# Shaping a nanobody against a TrpR-family protein

Our target is TrpR, YerC/YecD, from unclassified Candidatus Peregrinibacteria: MDDASISQRFDYPNEQSKDLFNAILALESIEDCERFFRDLCTMQELKEMTERWEIAKMIWQGYPYRVITEKTGASSTTIARVAHWVTYGEGGYQKACKQHPQK

Our starting binder is a 114-residue nanobody: QVQLVETGGGLVQPGGSLRLSCTASGFSDGAGIRTWYRQAPGKQRELVAVILIPNDSTNYTDSVRGRFTISRDNTKNMVYLQMNSLKPEDTAVYYCNVIGYDSWGQGTQVTVSS

A model of the two together, with the target as the first chain:
């Protein structure tokens, strides 16, 4: 039962994603993160991740979609998808937003 | 015109209970994610609880899960937040809304202190 068809699916979470997250947890500074994620990601991937994070913070604080669009340039479809994950997702955005000190 | 009115706030001791009410008028069909947010002095507003209308799927932030319950009465166009086992950390102005909507009511003050 060792054929390649079993290994083609990406069942998240898995040992591969846990290994990556352990590497991320070992980073010790903003500079370490900047270097690691620049190596790991395309520039477009970095842009999209930072966009989604900004949207999530704004949904957490209750900003209207119009203001989020003005601030981020994101489409209404993107904003609505992030809002769904903030409200009904795995709780990752909520935990991160709660711990992120902003005025 | 959409209008949001929050009522039911007050002063209670730790461990006490309050029930907040939200009247939302002017929304077509009532579909959407109805929310409660709160804002403590000196802090930014944060999400507390949500209910998806019409199927009534609910969710909560971790700090209130098990203590707060969001519910609704469609016949009266009301959304409620039952708050039990209140803590001083729950002290805030509470606002109801619809996710992403561009206007807020005045909110209702909840103060939990001994």
């Amino acid at each position: 039962m060792d054929d390649a068809s079993i290994s083609q699916r990406f069942d998240y979470p898995n040992e591969q994603s846990k290994d990556l997250f352990n590497a991320i947890l070992a980073l010790e500074s903003i500079e370490d993160c900047e270097r690691f994620f620049r190596d790991l990601c395309t520039m477009q991937e970095l842009k999209e991740m930072t966009e989604r994070w900004e949207i999530a913070k704004m949904i957490w604080q209750g900003y209207p979609y119009r203001v989020i669009t003005e601030k981020t340039g994101a489409s209404s479809t993107t904003i609505a998808r992030v809002a769904h994950w903030v409200t009904y997702g795995e709780g990752g955005y909520q935990k991160a937003c709660k711990q992120h000190p902003q005025k | 015109q959409v209008q949001l009115v929050e009522t039911g706030g007050g002063l209670v001791q730790p461990g006490g209970s309050l029930r907040l009410s939200c009247t939302a008028s002017g929304f077509s069909d009532g579909a959407g994610i109805r929310t409660w947010y709160r804002q403590a002095p000196g802090k930014q507003r944060e999400l507390v609880a949500v209910i998806l209308i019409p199927n009534d799927s609910t969710n909560y932030t971790d700090s209130v899960r098990g203590r707060f319950t969001i519910s609704r009465d469609n016949t009266k166009n009301m959304v409620y937040l039952q708050m039990n086992s209140l803590k001083p950390e729950d002290t805030a102005v509470y606002y109801c809304n619809v996710i992403g909507y561009d206007s807020w009511g005045q909110g209702t003050q909840v103060t939990v202190s001994s």

The site is mostly helical. The nanobody's framework lies against target Ile59 through Gly62, its CDR1 and CDR2 loops gather around Tyr88, and CDR3 meets Pro64, Tyr65 and Arg66. Numbering is sequential along each chain, without any antibody scheme. Every structure and binding outcome here is computed, and none is measured.

The starting design is our first lead, and each candidate is built on the current lead.

## I51L and D102S

Compared with the current lead, I51L with D102S is predicted to reduce affinity sharply. The candidate has no reliable pose. Binder Ile51, in CDR2, only grazes target Tyr88, but Asp102, in CDR3, rests on Pro64 and forms a salt bridge with Arg66. Neutral serine cannot supply that charge, which may be the costlier change.

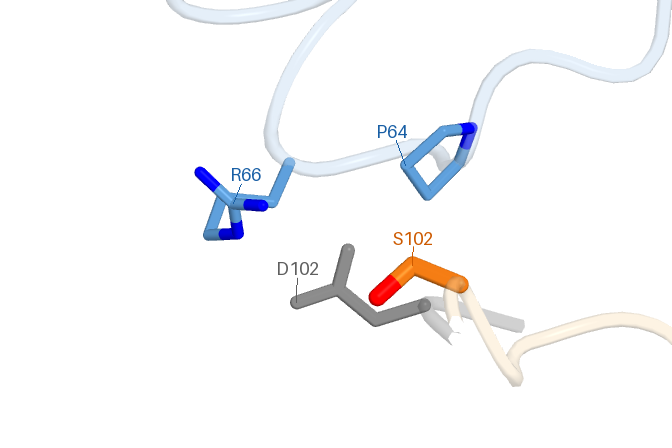
D102S beside target Pro64 and Arg66, with the old side chain gray, the new one orange and target residues blue, as in every close-up. Throughout, dashed lines are the polar contacts of just the one model drawn; the text counts only contacts that most of the models share.

## N55T and S57E

Next come N55T and S57E, both in CDR2, and modelled binding worsens greatly. Binder Asn55 has no stable contact, while Ser57 hydrogen bonds to target Tyr88 through its backbone. Glutamate keeps that backbone but adds length and charge, perhaps unsettling the loop. No dependable pose emerges to confirm this.

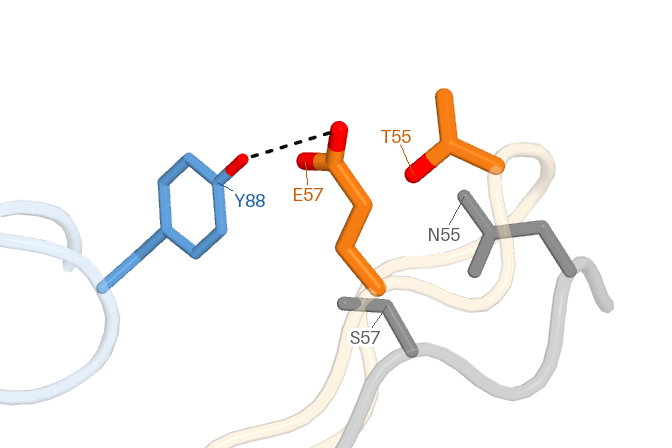
S57E and N55T with target Tyr88.

## N59D and Y101G

For N59D with Y101G, the affinity prediction is far down. The binding geometry becomes uncertain. Binder Asn59, in CDR2, lies against target Tyr88 and hydrogen bonds to the backbone of Thr87; aspartate lacks its side-chain hydrogen donor. Tyr101 merely brushes target Pro64, though glycine there could loosen CDR3.

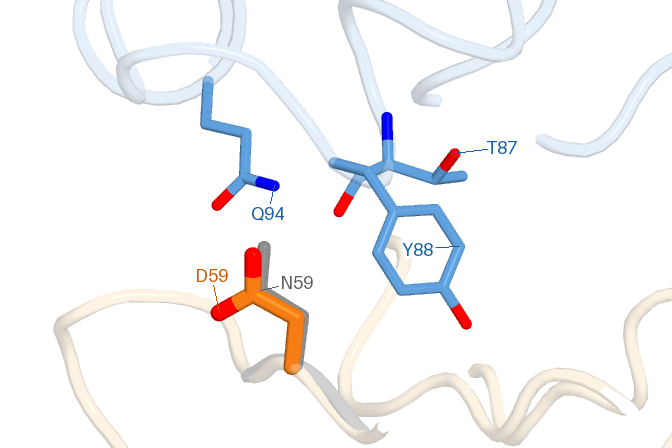
N59D near target Thr87, Tyr88 and Gln94.

## S57F and G100D

With S57F and G100D, the computed interaction loses much of the current lead's strength. No clear pose forms. Binder Gly100, in CDR3, makes a backbone-to-backbone hydrogen bond with target Tyr65, a close approach that aspartate might obstruct. Phenylalanine also adds bulk at the CDR2 contact with Tyr88.

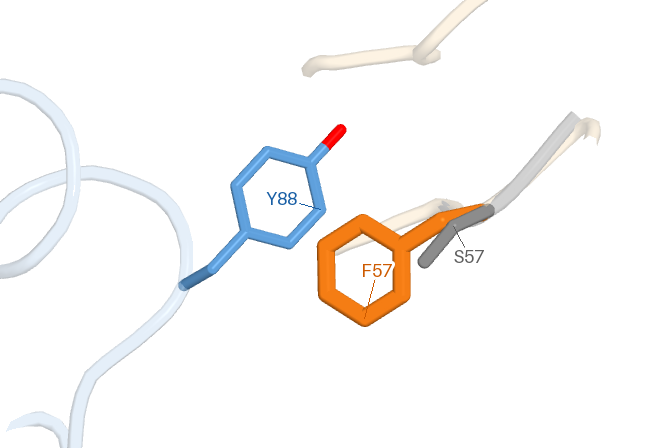
S57F beside target Tyr88.

## G100A and D102E

The G100A, D102E candidate shows greatly reduced predicted binding. Both CDR3 replacements look mild, yet there is no trustworthy pose. Glutamate retains the charge that pairs with target Arg66, so suspicion falls more on alanine, whose methyl group could disturb the backbone contact with Tyr65.

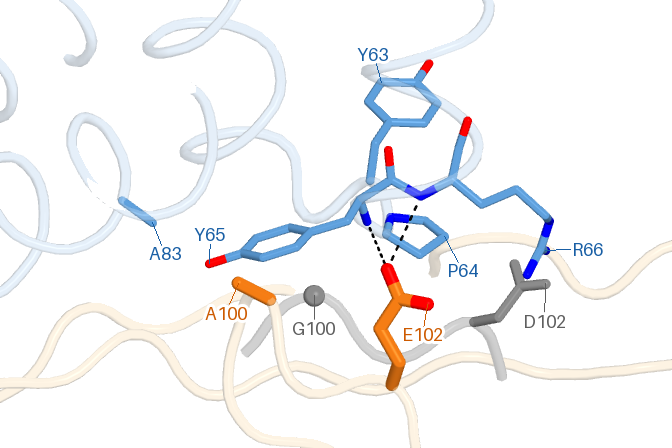
G100A and D102E with target Tyr63, Pro64, Tyr65, Arg66 and Ala83.

## I51V and S57E

The complex carrying I51V and S57E is expected to bind far less tightly than the current lead. Its arrangement is unresolved. Valine only trims a binder residue at the fringe of target Tyr88. Glu57 has now accompanied two different partners with the same result, making it the likelier burden.

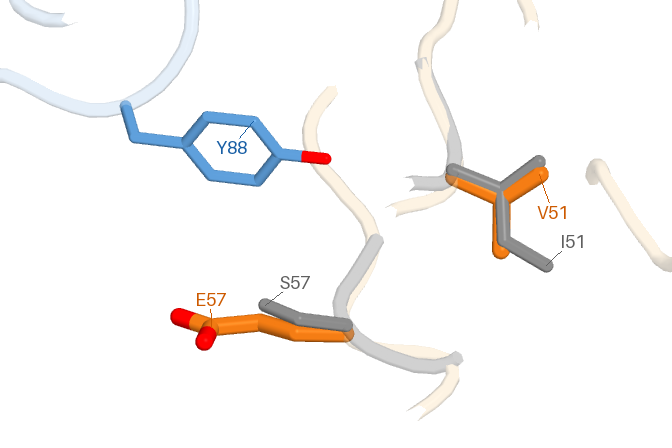
S57E and I51V beside target Tyr88.

## S57F and D102W

S57F with D102W is predicted to lower affinity steeply against the current lead. The nanobody finds no convincing placement. Large aromatics replace small polar residues at the contacts with target Tyr88 and Arg66. Tryptophan can stack against arginine in principle, but it cannot reproduce the salt bridge.

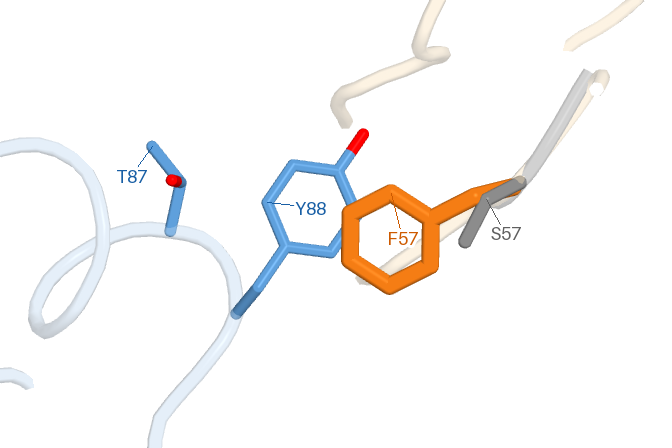
S57F near target Thr87 and Tyr88.

## I99V and G100A

Now take I99V with G100A: computed binding worsens markedly. No firm pose remains. Binder Ile99, in CDR3, lightly touches target Ile59, Tyr65, Ala83 and Thr87, and valine has less reach. Ala100 again accompanies a loss, strengthening the suspicion that the approach to Tyr65 needs glycine.

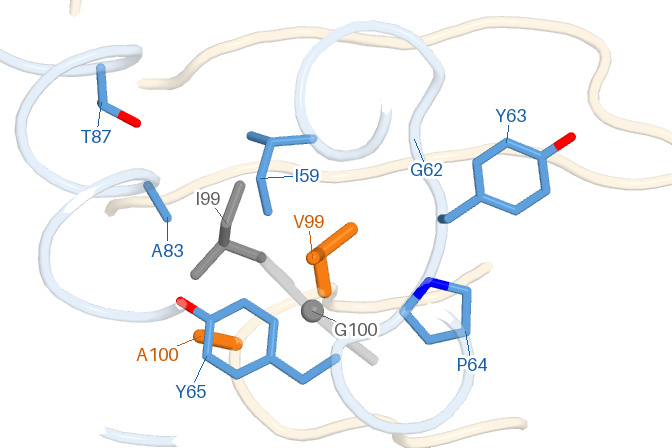
I99V and G100A with target residues including Ile59, Tyr65, Ala83 and Thr87.

## L52N and D102E

For L52N with D102E, predicted affinity is up. In CDR2, binder Asn52 keeps leucine's backbone hydrogen bond to target Tyr88 and now also lies against that residue. Glu102 preserves the Arg66 salt bridge, while its packing shifts from Pro64 to Arg66 itself, plausibly through its extra methylene.

Either replacement could be responsible, and both carry forward in the new lead. Seeing glutamate accommodated here also points toward Ala100 as the problem in their earlier pairing.

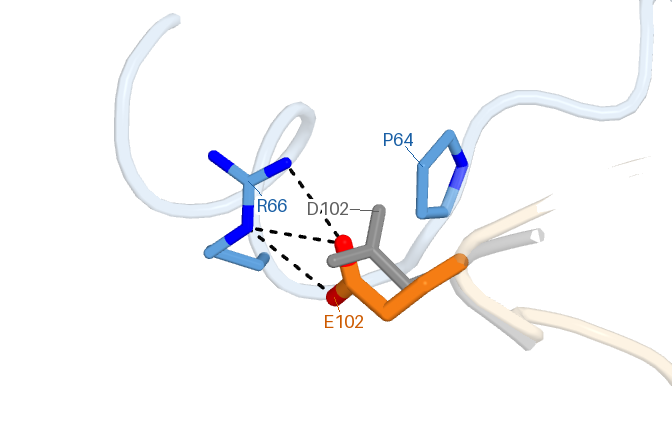
D102E beside target Pro64 and Arg66.

## V50M and E102I

With V50M and E102I, the modelled interaction is far weaker than the current lead's. The pose is undetermined. Binder Val50, in CDR2, nestles against target Thr87 and Tyr88, where methionine may be too long. Isoleucine offers Arg66 a hydrophobic surface but takes away its counter-charge.

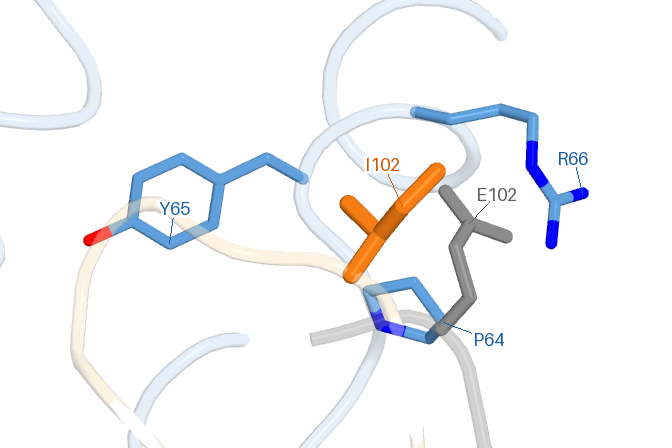
E102I near target Pro64, Tyr65 and Arg66.

## A31G and I99F

The A31G, I99F candidate shows much poorer predicted binding. It has no reliable pose. Binder Ala31, in CDR1, makes no lasting contact, whereas Ile99 skims target Ile59, Tyr65 and Thr87. A rigid phenyl ring may not fit there, although glycine could also alter CDR1.

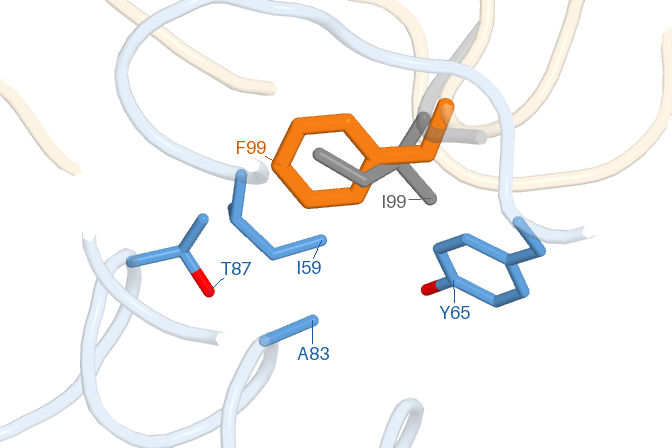
I99F among target Ile59, Tyr65, Ala83 and Thr87.

## V50Y and G100Y

The complex with V50Y and G100Y is computed to bind much less tightly than the current lead. No credible arrangement appears. Tyrosines replace both the compact valine against target Thr87 and Tyr88 and the glycine bonded to Tyr65. Crowding at either spot is a reasonable guess.

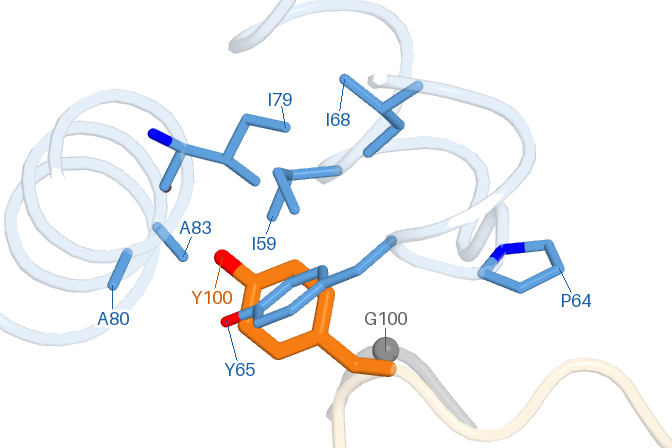
G100Y with target residues including Ile59, Pro64, Tyr65 and Ala83.

## N52L and I99F

Relative to the current lead, N52L with I99F is predicted to cut affinity severely. The pose is again uncertain. Leucine undoes the asparagine beside target Tyr88, but earlier leucine designs do dock. Phe99 is shared with another poorly placed candidate, so its bulk near Ile59 and Tyr65 is suspect.

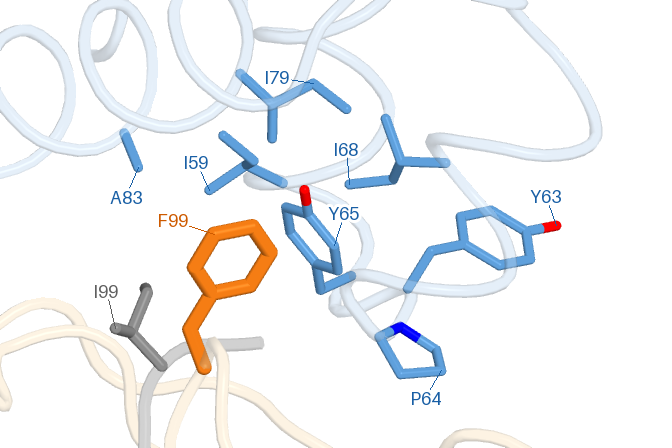
I99F with target residues including Ile59, Tyr65, Ile79 and Ala83.

## N52D and I99E

Consider N52D with I99E: expected binding deteriorates badly. There is no dependable pose. One new negative charge sits at the contact with target Tyr88, and the other faces uncharged Ile59, Tyr65 and Thr87. Carboxylates are costly to strip of water without a compensating partner, which may explain the loss.

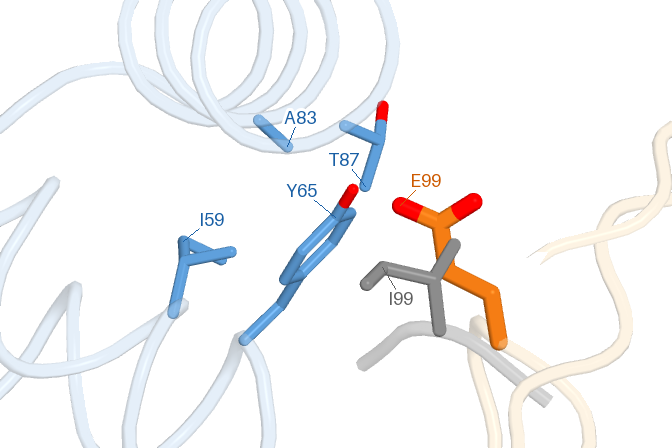
I99E among target Ile59, Tyr65, Ala83 and Thr87.

## S57I and E102S

For S57I with E102S, the affinity forecast drops a long way. No settled pose results. Isoleucine puts a branched side chain where the CDR2 backbone meets target Tyr88. Serine gives up both reach and charge toward Arg66, and every neutral residue tried at binder position 102 has accompanied a large loss.

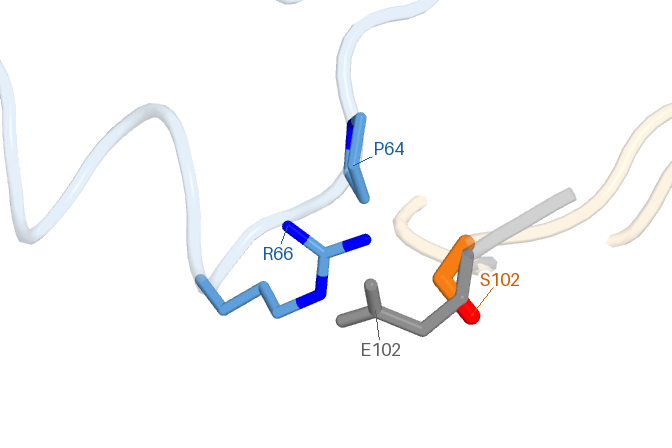
E102S beside target Pro64 and Arg66.

## S57A and Y101F

With S57A and Y101F, the predicted interaction falls far below the current lead's strength. Each replacement removes just a hydroxyl. Binder Ala57 keeps the backbone hydrogen bond to target Tyr88, and Phe101 still brushes Pro64, though framework Thr61 loses its contact with target Trp60.

These contacts hardly explain so large a drop. Since alanine is small, bulk cannot be a general explanation at position 57; the serine hydroxyl may help shape the loop.

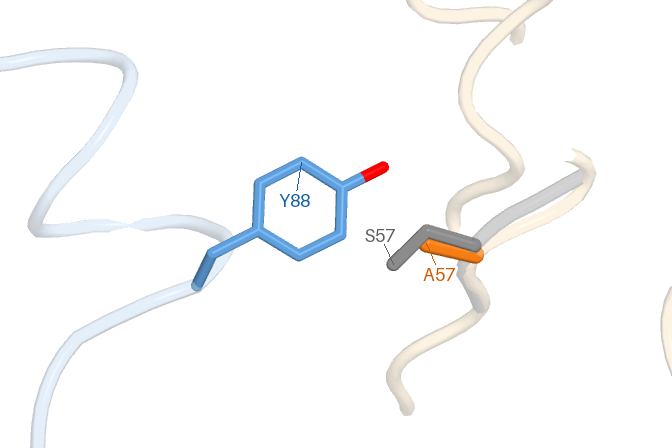
S57A beside target Tyr88.

## I51F and S57I

The I51F, S57I candidate shows heavily reduced binding in the prediction. It lacks a clear pose. Phenylalanine enlarges a residue at the edge of target Tyr88, while isoleucine again displaces the serine. Either could distort CDR2 and the backbone hydrogen bond it offers that tyrosine.

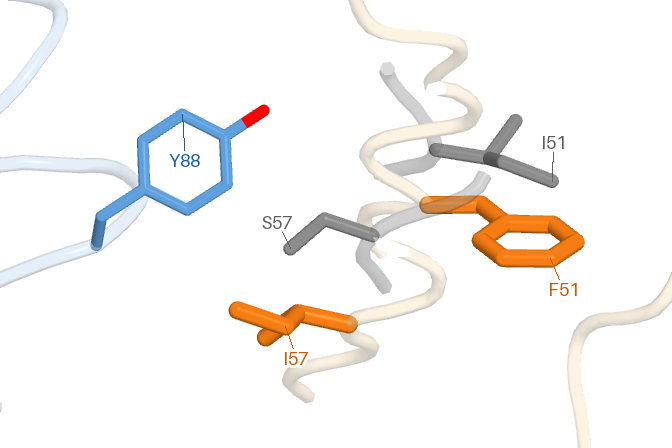
S57I and I51F with target Tyr88.

## A31G and N52L

The complex bearing A31G and N52L is expected to bind far less tightly than the current lead. Binder Gly31, like alanine, makes no stable contact, and Leu52 keeps both the backbone bond and the packing with target Tyr88. The losses are remote: framework Glu46 gives up its salt bridge with target Lys98, and Thr61 leaves Trp60. The local contacts do not explain the result.

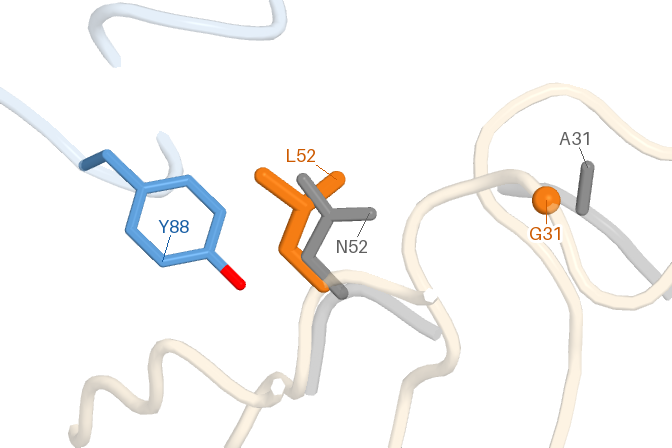
N52L and A31G with target Tyr88.

## A31G and I99L

Compared with the current lead, A31G with I99L is predicted to enhance affinity. Binder Gly31 still has no steady partner. Leu99 packs against target Thr87, where isoleucine only skimmed Ile59, Tyr65 and Thr87. Moving the branch one carbon outward may improve the fit, although the two replacements are not separated. Both carry forward.

Gly31 is evidently tolerable here, which casts further suspicion on its earlier partners, Phe99 and Leu52.

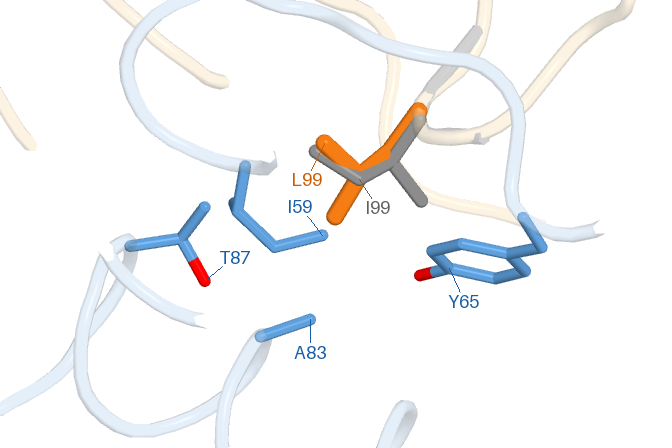
I99L among target Ile59, Tyr65, Ala83 and Thr87.

## What this target asks of a binder

The best design overall carries A31G, L52N, I99L and D102E: QVQLVETGGGLVQPGGSLRLSCTASGFSDGGGIRTWYRQAPGKQRELVAVINIPNDSTNYTDSVRGRFTISRDNTKNMVYLQMNSLKPEDTAVYYCNVLGYESWGQGTQVTVSS

It is predicted to bind far better than the starting design, with moderate confidence in the modelled interface.

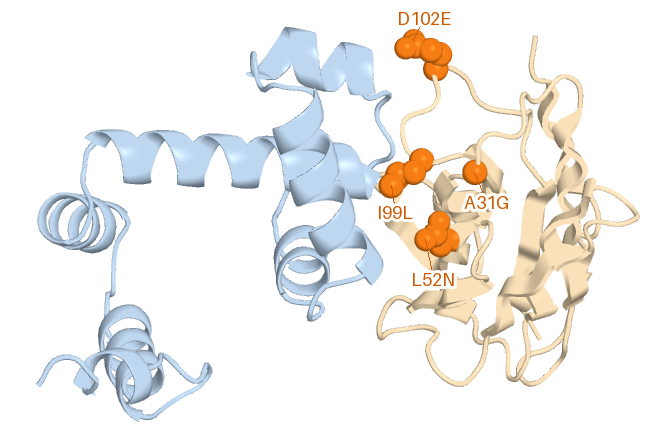
The whole final complex, target pale blue and binder pale orange, with side chains that differ from the start as orange spheres.

Because replacements always come in pairs, preferences at single positions remain inferences.

The predictions favor keeping the framework against the target's Ile59 to Gly62 stretch. Binder Tyr37, Gln44, Arg45 and Leu47 supply hydrogen bonds, while Glu46, Thr61 and Trp104 add packing. The Glu46 salt bridge to target Lys98 is absent from the best design, so it appears dispensable.

Around target Thr87 and Tyr88, they favor compact hydrophobic residues, binder Ile33 and Val50, alongside neutral polar Asn52, Ser57 and Asn59. Keep Ile51 too, and remember that even a residue bonding through its backbone, like Ser57, may need its particular side chain.

In CDR3, they favor leucine at 99 against target Thr87, glycine at 100 for the backbone bond to Tyr65, the original tyrosine at 101, and an acid at 102 for Arg66, glutamate in the best design. They weigh against added aromatic bulk, new negative charges in CDR2 or at 99, any side chain at 100, and leaving Arg66 without its counter-charge.